Substitutions in an antibody Fv against 2-phospho-L-lactate guanylyltransferase

The target is 2-phospho-L-lactate guanylyltransferase: MQATAYTYDPDTRTGQVLLDDGTPVPFDAPAFDRGGLRLLRPGQRVRIEVEGTAGSEGEKDGRRITLVTLQTF

The starting Fv, numbered sequentially along each chain: VH: EVQLVESGAEVKKPGSSVKVSCKASGDTFILLALSWVRQAPGQGLEWMGGIIILISKTNYAQKFQGRVTITADESTSTAYMELSSLRSEDTAVYYCARILLSDDSSGYAKVGMDVWGQGTTVTVSS VL: QSALTQPASVSGSLGQSVTISCTGSSSDIGNGYSVSWYQQHPGKAPNLMIYDTTRASGVSNRFSGSKSGNTASLTISGLQAEDEADYYCSSLANLTNFVFGGGTKLTVL

All structures and binding outcomes here are a model's predictions, not measurements.

Step 1. Heavy L54 rests against target Y6 and G43, heavy L101 meets target Y6, Q16 and P24, and heavy S105 has no lasting contact. What follows from the heavy substitutions L to N at position 54, L to I at 101 and S to A at 105?

Prediction: The variant greatly underperforms the start in silico. The model cannot place it reliably, perhaps because polar asparagine replaces a hydrophobic contact.

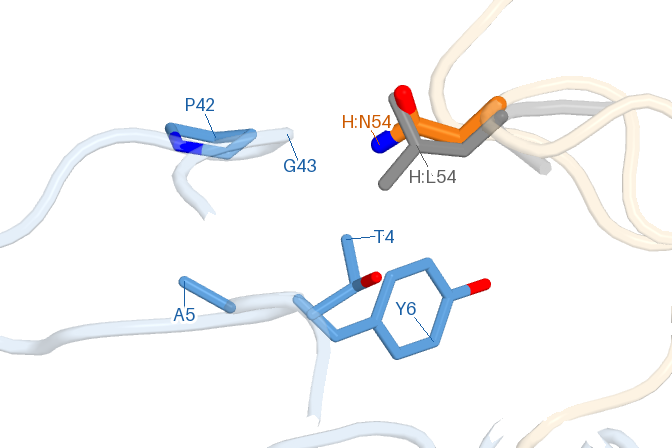
Heavy L to N at 54 on the earlier pose near target Y6 and G43, with the old side chain gray, the new orange and target residues blue. Dashes in these pictures mark polar contacts in a single prediction; a bond that most other predictions lack is treated as absent in the text.

Step 2. Light S26 grazes target G58. What if it goes from S to R, with L to Y at heavy position 54 and S to H at heavy 105?

Prediction: Predicted affinity is lower than the start's, and the pose is uncertain. Tyrosine may be too bulky for the leucine's place.

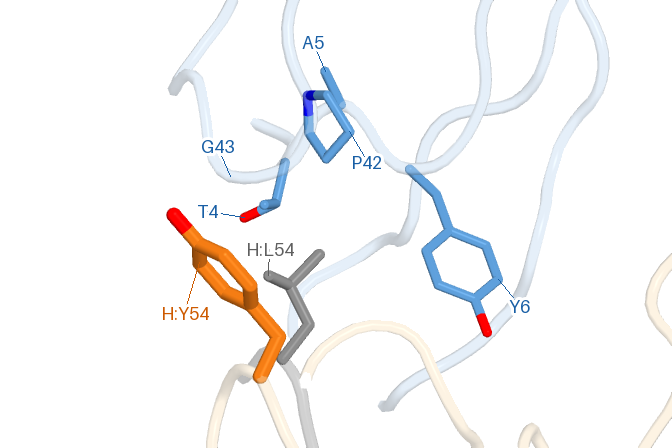
Heavy L to Y at 54, overlaid on the earlier pose by target Y6 and P42.

Step 3. The backbone of heavy S102 hydrogen-bonds to target Q16, and heavy Y108 lies against target K60. How do heavy L to Q at position 54, S to H at 102 and Y to D at 108 fare?

Prediction: By the model, this variant is far less likely to bind. No dependable pose emerges; losing hydrophobic surface at heavy 54 or 108 could be responsible.

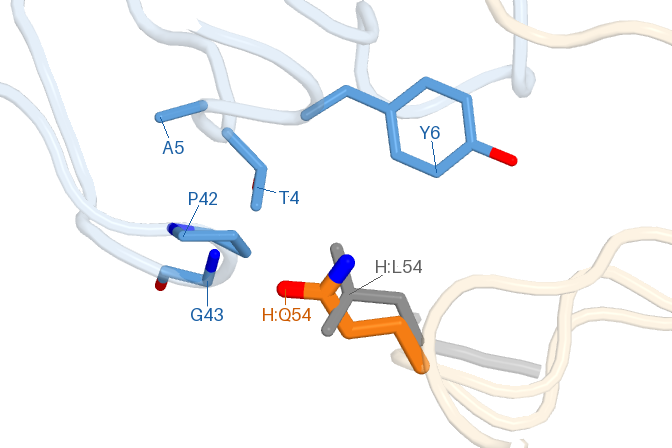
Heavy L to Q at 54, overlaid on the earlier pose by target Y6 and G43.

Step 4. Heavy A33 brushes target Y6, light L95 contacts target Y6 and P24, and light Y33 has no regular partner. What about A to G at heavy position 33, with light S to M at 26, Y to W at 33 and L to Y at 95?

Prediction: Predicted affinity decreases, leaving the start as the best design so far. The pose is unresolved, so crowding at light 95 is only a guess.

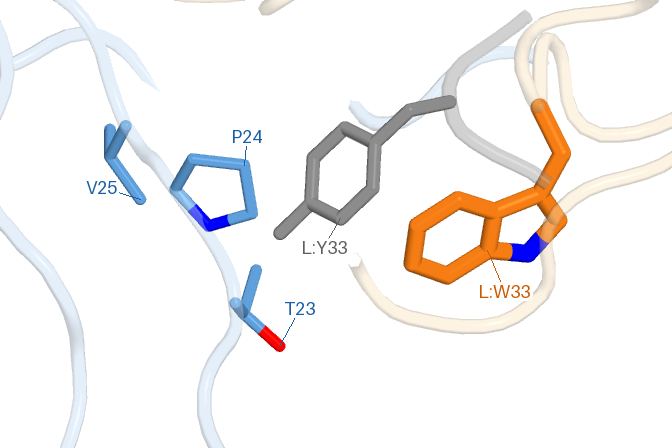
Light Y to W at 33, overlaid on the earlier pose near target P24.

Step 5. Heavy D103 only skims target T14 and Q16. What does D to F at position 103 do alone?

Prediction: Predicted affinity increases sharply, and this becomes the best design so far. The ring lies across target Q16, P24 and P26, where the prolines probably suit an aromatic face better than a carboxylate that prefers water. Heavy L31 gains packing with target Y6, heavy L54 reaches target P42, and light N31 hydrogen-bonds to target G58, while heavy L101 and A109 lose contacts.

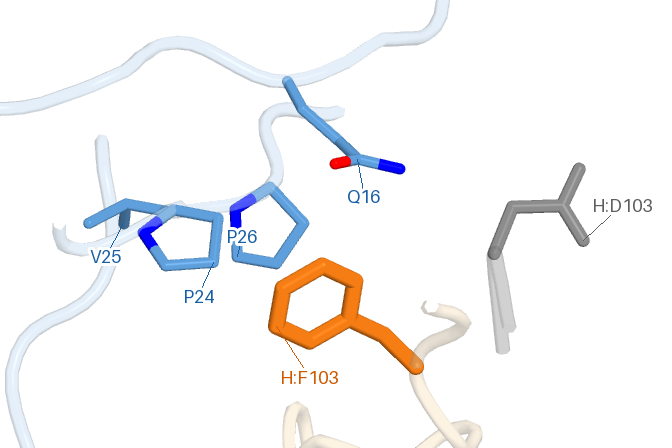
Heavy D to F at 103 by target Q16, P24 and P26, with the old binder overlaid on the new pose.

Step 6. Light N31 contacts target G58 and E59 and hydrogen-bonds to the target backbone at G58 and K60; heavy V111 and light Y33 lack stable contacts. What comes of V to L at heavy position 111, with light N to R at 31 and Y to H at 33?

Prediction: The set outperforms step 5 in silico and is carried forward. Light R31 merely brushes the loop, while heavy F103 gains target V25. These contacts do not clearly explain the gain.

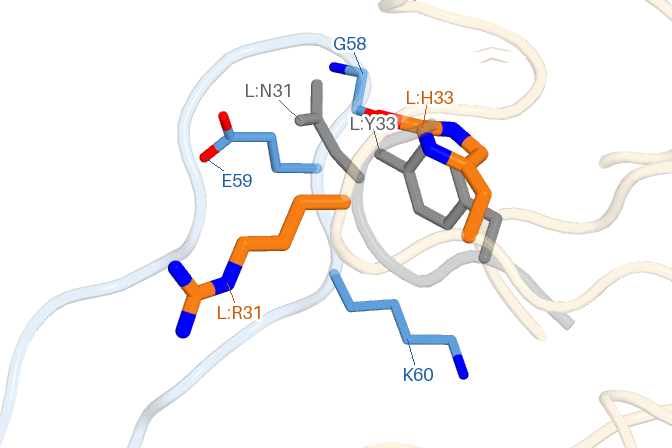
Light N to R at 31 and Y to H at 33, near target G58, E59 and K60.

Step 7. Heavy L32 grazes target Y6, heavy Y108 meets target K60 and D61, and light S34 has no settled contact. How do heavy L to V at position 32 and Y to I at 108 fare with light R to G at 31 and S to R at 34?

Prediction: They are predicted to be deleterious relative to step 6. Heavy I108 keeps target K60 but not D61, and heavy F103 loses target V25, so reduced packing may be the cost.

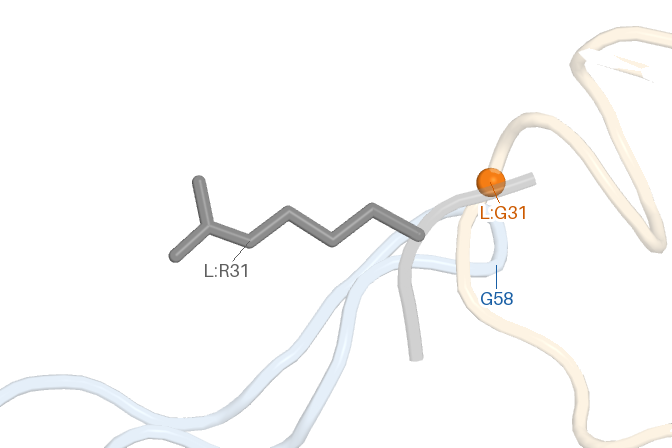
Light R to G at 31 near target G58, with the old binder overlaid on the new pose.

Step 8. Heavy L54 now sits against target Y6, P42 and G43, and heavy G107 skims target P26. What happens with heavy L to F at position 32, L to D at 54 and G to L at 107?

Prediction: Predicted affinity is much lower, with no trustworthy pose. Burying a charge in place of heavy L54 is a plausible cause, though it is not isolated.

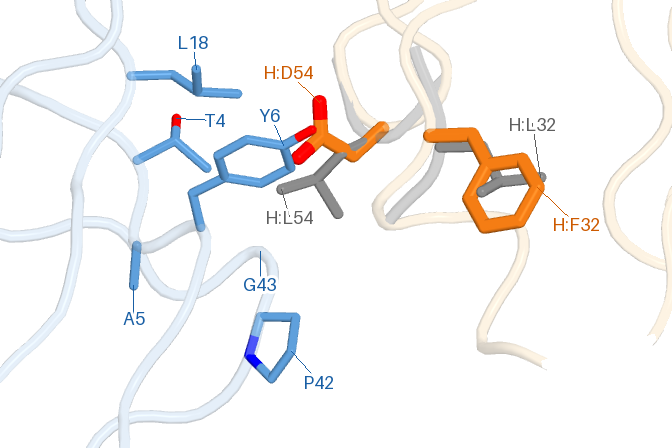
Heavy L to D at 54 and L to F at 32, overlaid on the earlier pose by target Y6 and P42.

Step 9. Heavy L31 touches target Y6 and P42, and its backbone hydrogen-bonds to that tyrosine; light H33 has no consistent partner. What about heavy L to V at position 31, F to V at 103 and G to F at 107, plus light H to R at 33?

Prediction: The variant underperforms in silico. Heavy F107 reaches target P26 and D28, but heavy V31 loses packing with target Y6, and heavy V103 with target P24 and V25. The valines may be too short.

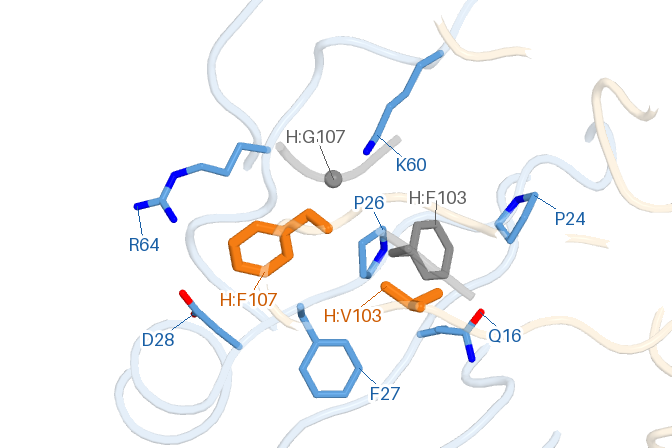
Heavy F to V at 103 and G to F at 107, near target Q16, P26 and D28.

Step 10. Light S27 makes no lasting contact. What follows from S to Y there and R to S at light position 31, with heavy L to R at 31 and G to H at 107?

Prediction: Binding is less likely, by the model. Heavy H107 hydrogen-bonds to target R64 and light Y27 meets target E57 and G58, but heavy R31 retains only its backbone bond. The lost leucine packing may outweigh the additions.

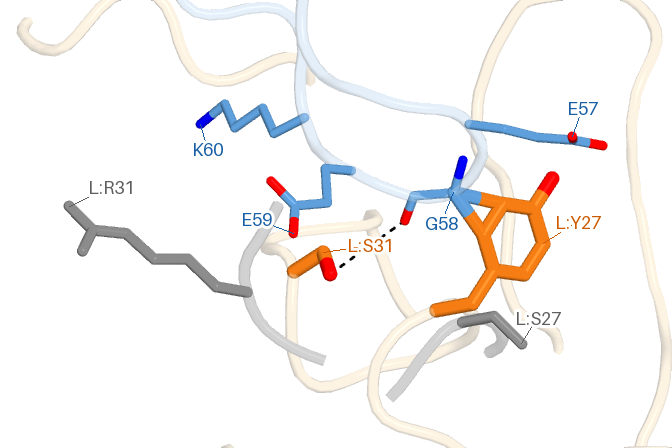
Light R to S at 31 and S to Y at 27, beside target E57 through K60.

Step 11. Heavy L101 leans on target P24, heavy F103 covers target Q16 and P24 through P26, and light G32 grazes target K60. How do heavy L to Q at position 101 and F to T at 103 fare with light G to E at 32?

Prediction: Predicted affinity decreases steeply. Heavy Q101 keeps target P24, but light L95 loses it and heavy T103 hardly reaches the target. Uncovering the prolines is a likely reason.

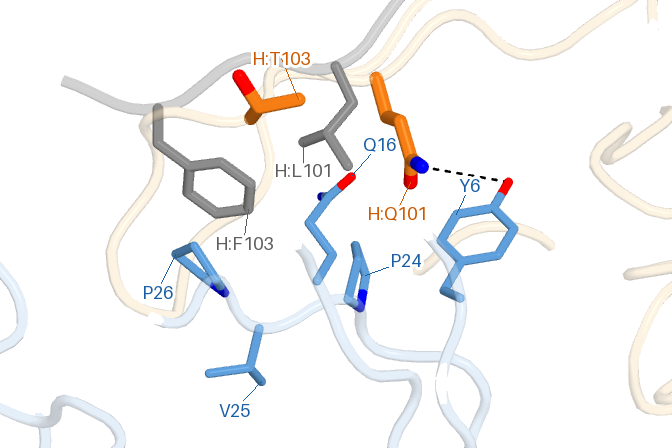
Heavy F to T at 103 and L to Q at 101, near target Q16, P24 and P26.

Step 12. Light S27, H33 and S34 all lack stable target contacts. What do S to Y at position 27, H to Q at 33 and S to K at 34 do?

Prediction: The trio is predicted to be deleterious, so step 6 still stands. None of the new residues engages the target, and heavy F103 loses target V25, suggesting an indirect effect.

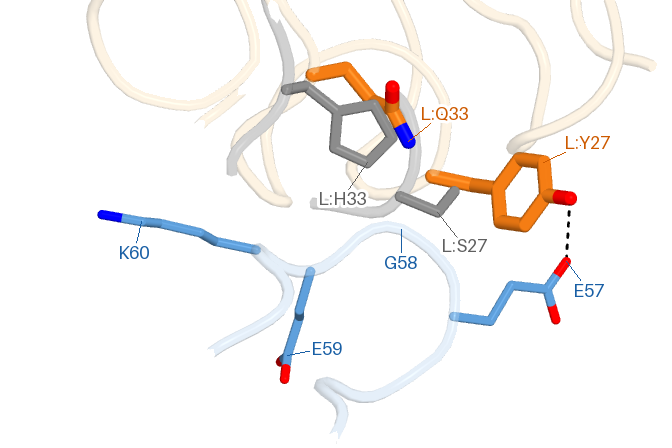
Light S to Y at 27 and H to Q at 33, with target E57 through K60.

Step 13. Heavy K57 lies against target D21. What about heavy K to E at position 57 and F to H at 103, with light S to N at 27?

Prediction: Predicted affinity is lower. Heavy H103 hydrogen-bonds to target Q16 but gives up target P24 and V25, and heavy E57 puts an acid beside target D21. Either could hurt.

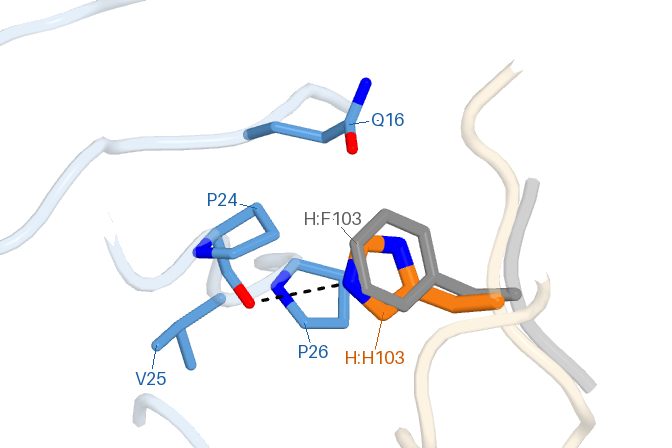
Heavy F to H at 103, with target Q16 and P24 through P26.

Step 14. Heavy Y108 meets target K60 and D61, light R31 and G32 skim the same loop, and light F98 has no regular contact. What comes of Y to Q at heavy position 108, with light R to G at 31, G to S at 32 and F to L at 98?

Prediction: The set is predicted to be beneficial and gives the best design so far. Heavy Q108 hydrogen-bonds to the backbone of target D61, light G31 to that of target G58, and light S27 to target E57, while light S32 rests on target K60. Smaller residues may let the loops approach closely enough for these bonds. Glycine at light 31 also appears in step 7, so it is no guarantee of a gain.

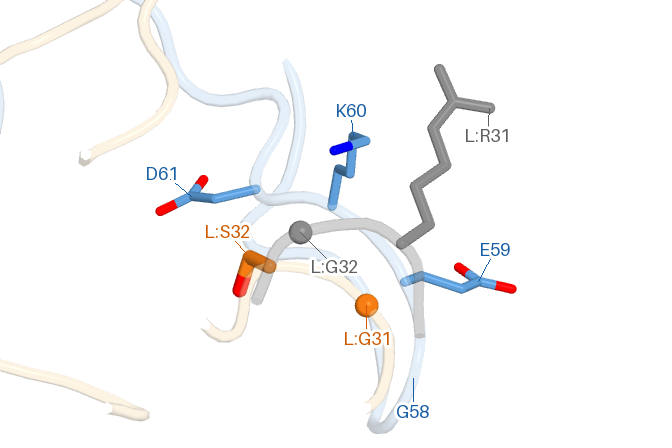
Light R to G at 31 and G to S at 32, beside target G58 through D61.

Step 15. Heavy I30 brushes target P42, and light L95 contacts target P24. How do heavy I to L at position 30, L to Y at 31 and K to E at 57 fare with light L to F at 95?

Prediction: The variant severely underperforms step 14 in silico and cannot be placed with confidence. The larger rings may crowd the interface, or the acid may repel target D21.

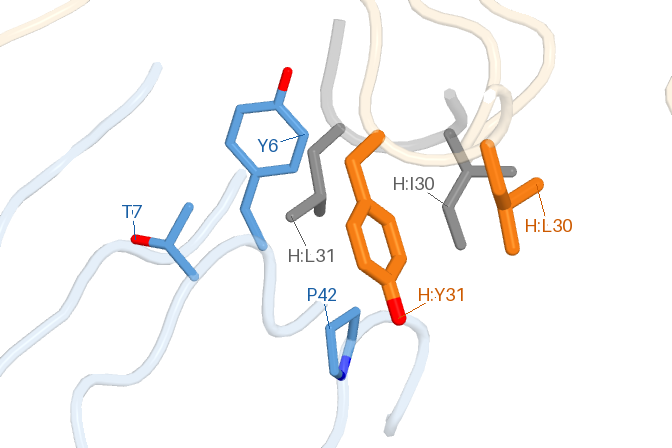
Heavy L to Y at 31 and I to L at 30, near target Y6 and P42.

Step 16. Heavy L31 still lies against target Y6 and P42. What does L to K at position 31 do alone?

Prediction: Predicted affinity decreases. Lysine keeps the backbone bond and target P42 but loses packing with target Y6, and light S27 releases target E57. Leucine's branched, nonpolar tip probably suits the ring better.

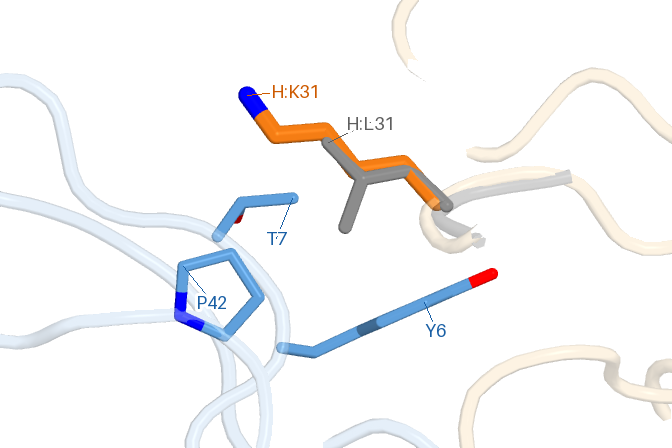
Heavy L to K at 31, beside target Y6, T7 and P42.

Step 17. Light G30 grazes target G58, and light S32 rests on target K60. What about L to F at heavy position 31, with light G to H at 30 and S to D at 32?

Prediction: The model finds binding much less likely. Heavy F31 loses packing with target Y6, and light S27 loses target E57. Repulsion may add to this, since light D32 nears target D61 and light K67 nears target K60.

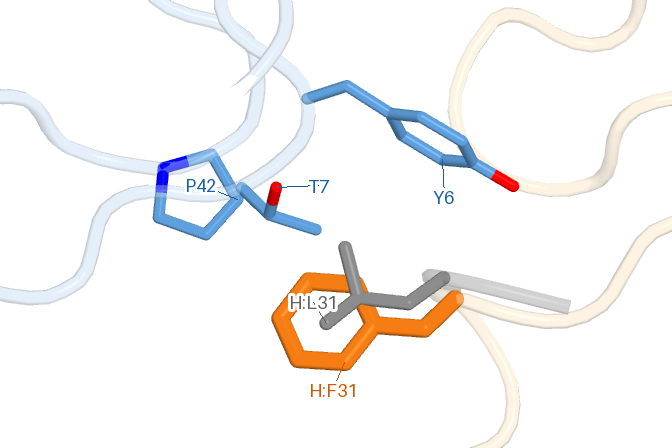
Heavy L to F at 31, beside target Y6 and P42.

Step 18. Heavy I30 makes only glancing contact with target P42. What follows from I to M at position 30?

Prediction: The substitution is predicted to be neutral and is not kept. Methionine finds no lasting contact, suggesting this side chain contributes little.

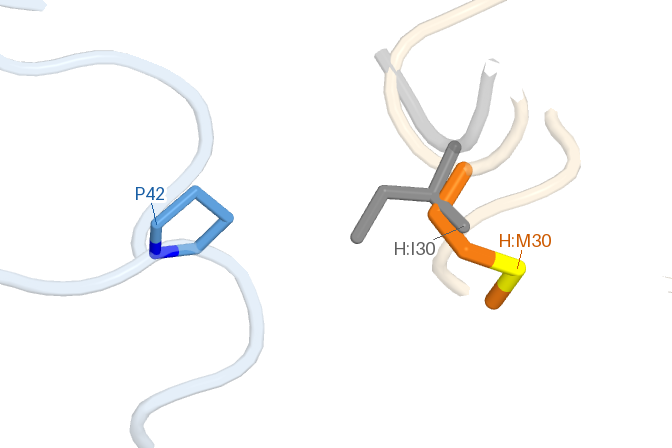
Heavy I to M at 30, near target P42.

The best design overall comes from step 14 and has far higher predicted affinity than the start. It carries heavy F103, Q108 and L111 with light G31, S32, H33 and L98: VH: EVQLVESGAEVKKPGSSVKVSCKASGDTFILLALSWVRQAPGQGLEWMGGIIILISKTNYAQKFQGRVTITADESTSTAYMELSSLRSEDTAVYYCARILLSFDSSGQAKLGMDVWGQGTTVTVSS VL: QSALTQPASVSGSLGQSVTISCTGSSSDIGGSHSVSWYQQHPGKAPNLMIYDTTRASGVSNRFSGSKSGNTASLTISGLQAEDEADYYCSSLANLTNLVFGGGTKLTVL

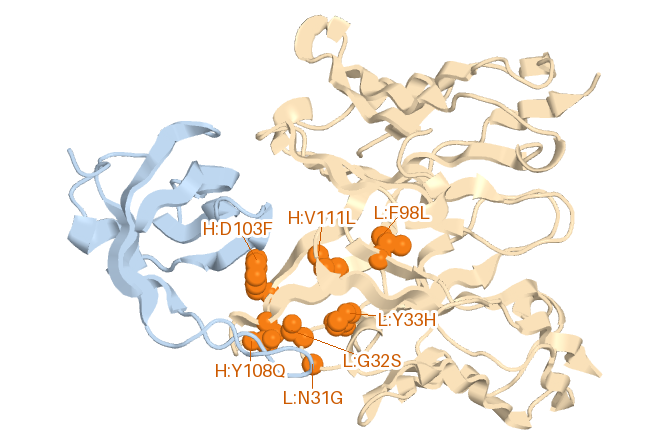
The final complex, with the target pale blue, the binder pale orange and side chains that differ from the start as orange spheres.

The predictions favor hydrophobic coverage of two target patches. Phenylalanine at heavy 103, across target Q16 and P24 through P26, has the clearest support. Around target Y6 and P42, leucine is favored at heavy 31 and apparently at heavy 54, although the latter is never changed alone. The target loop from E57 to D61 seems to prefer hydrogen bonds and close contact from small, uncharged residues at light 27, 31 and 32 and glutamine at heavy 108, supported only as a group. The predictions argue against smaller or polar residues at heavy 103, polar or aromatic replacements for either leucine and, more tentatively, acids near target D21 or D61.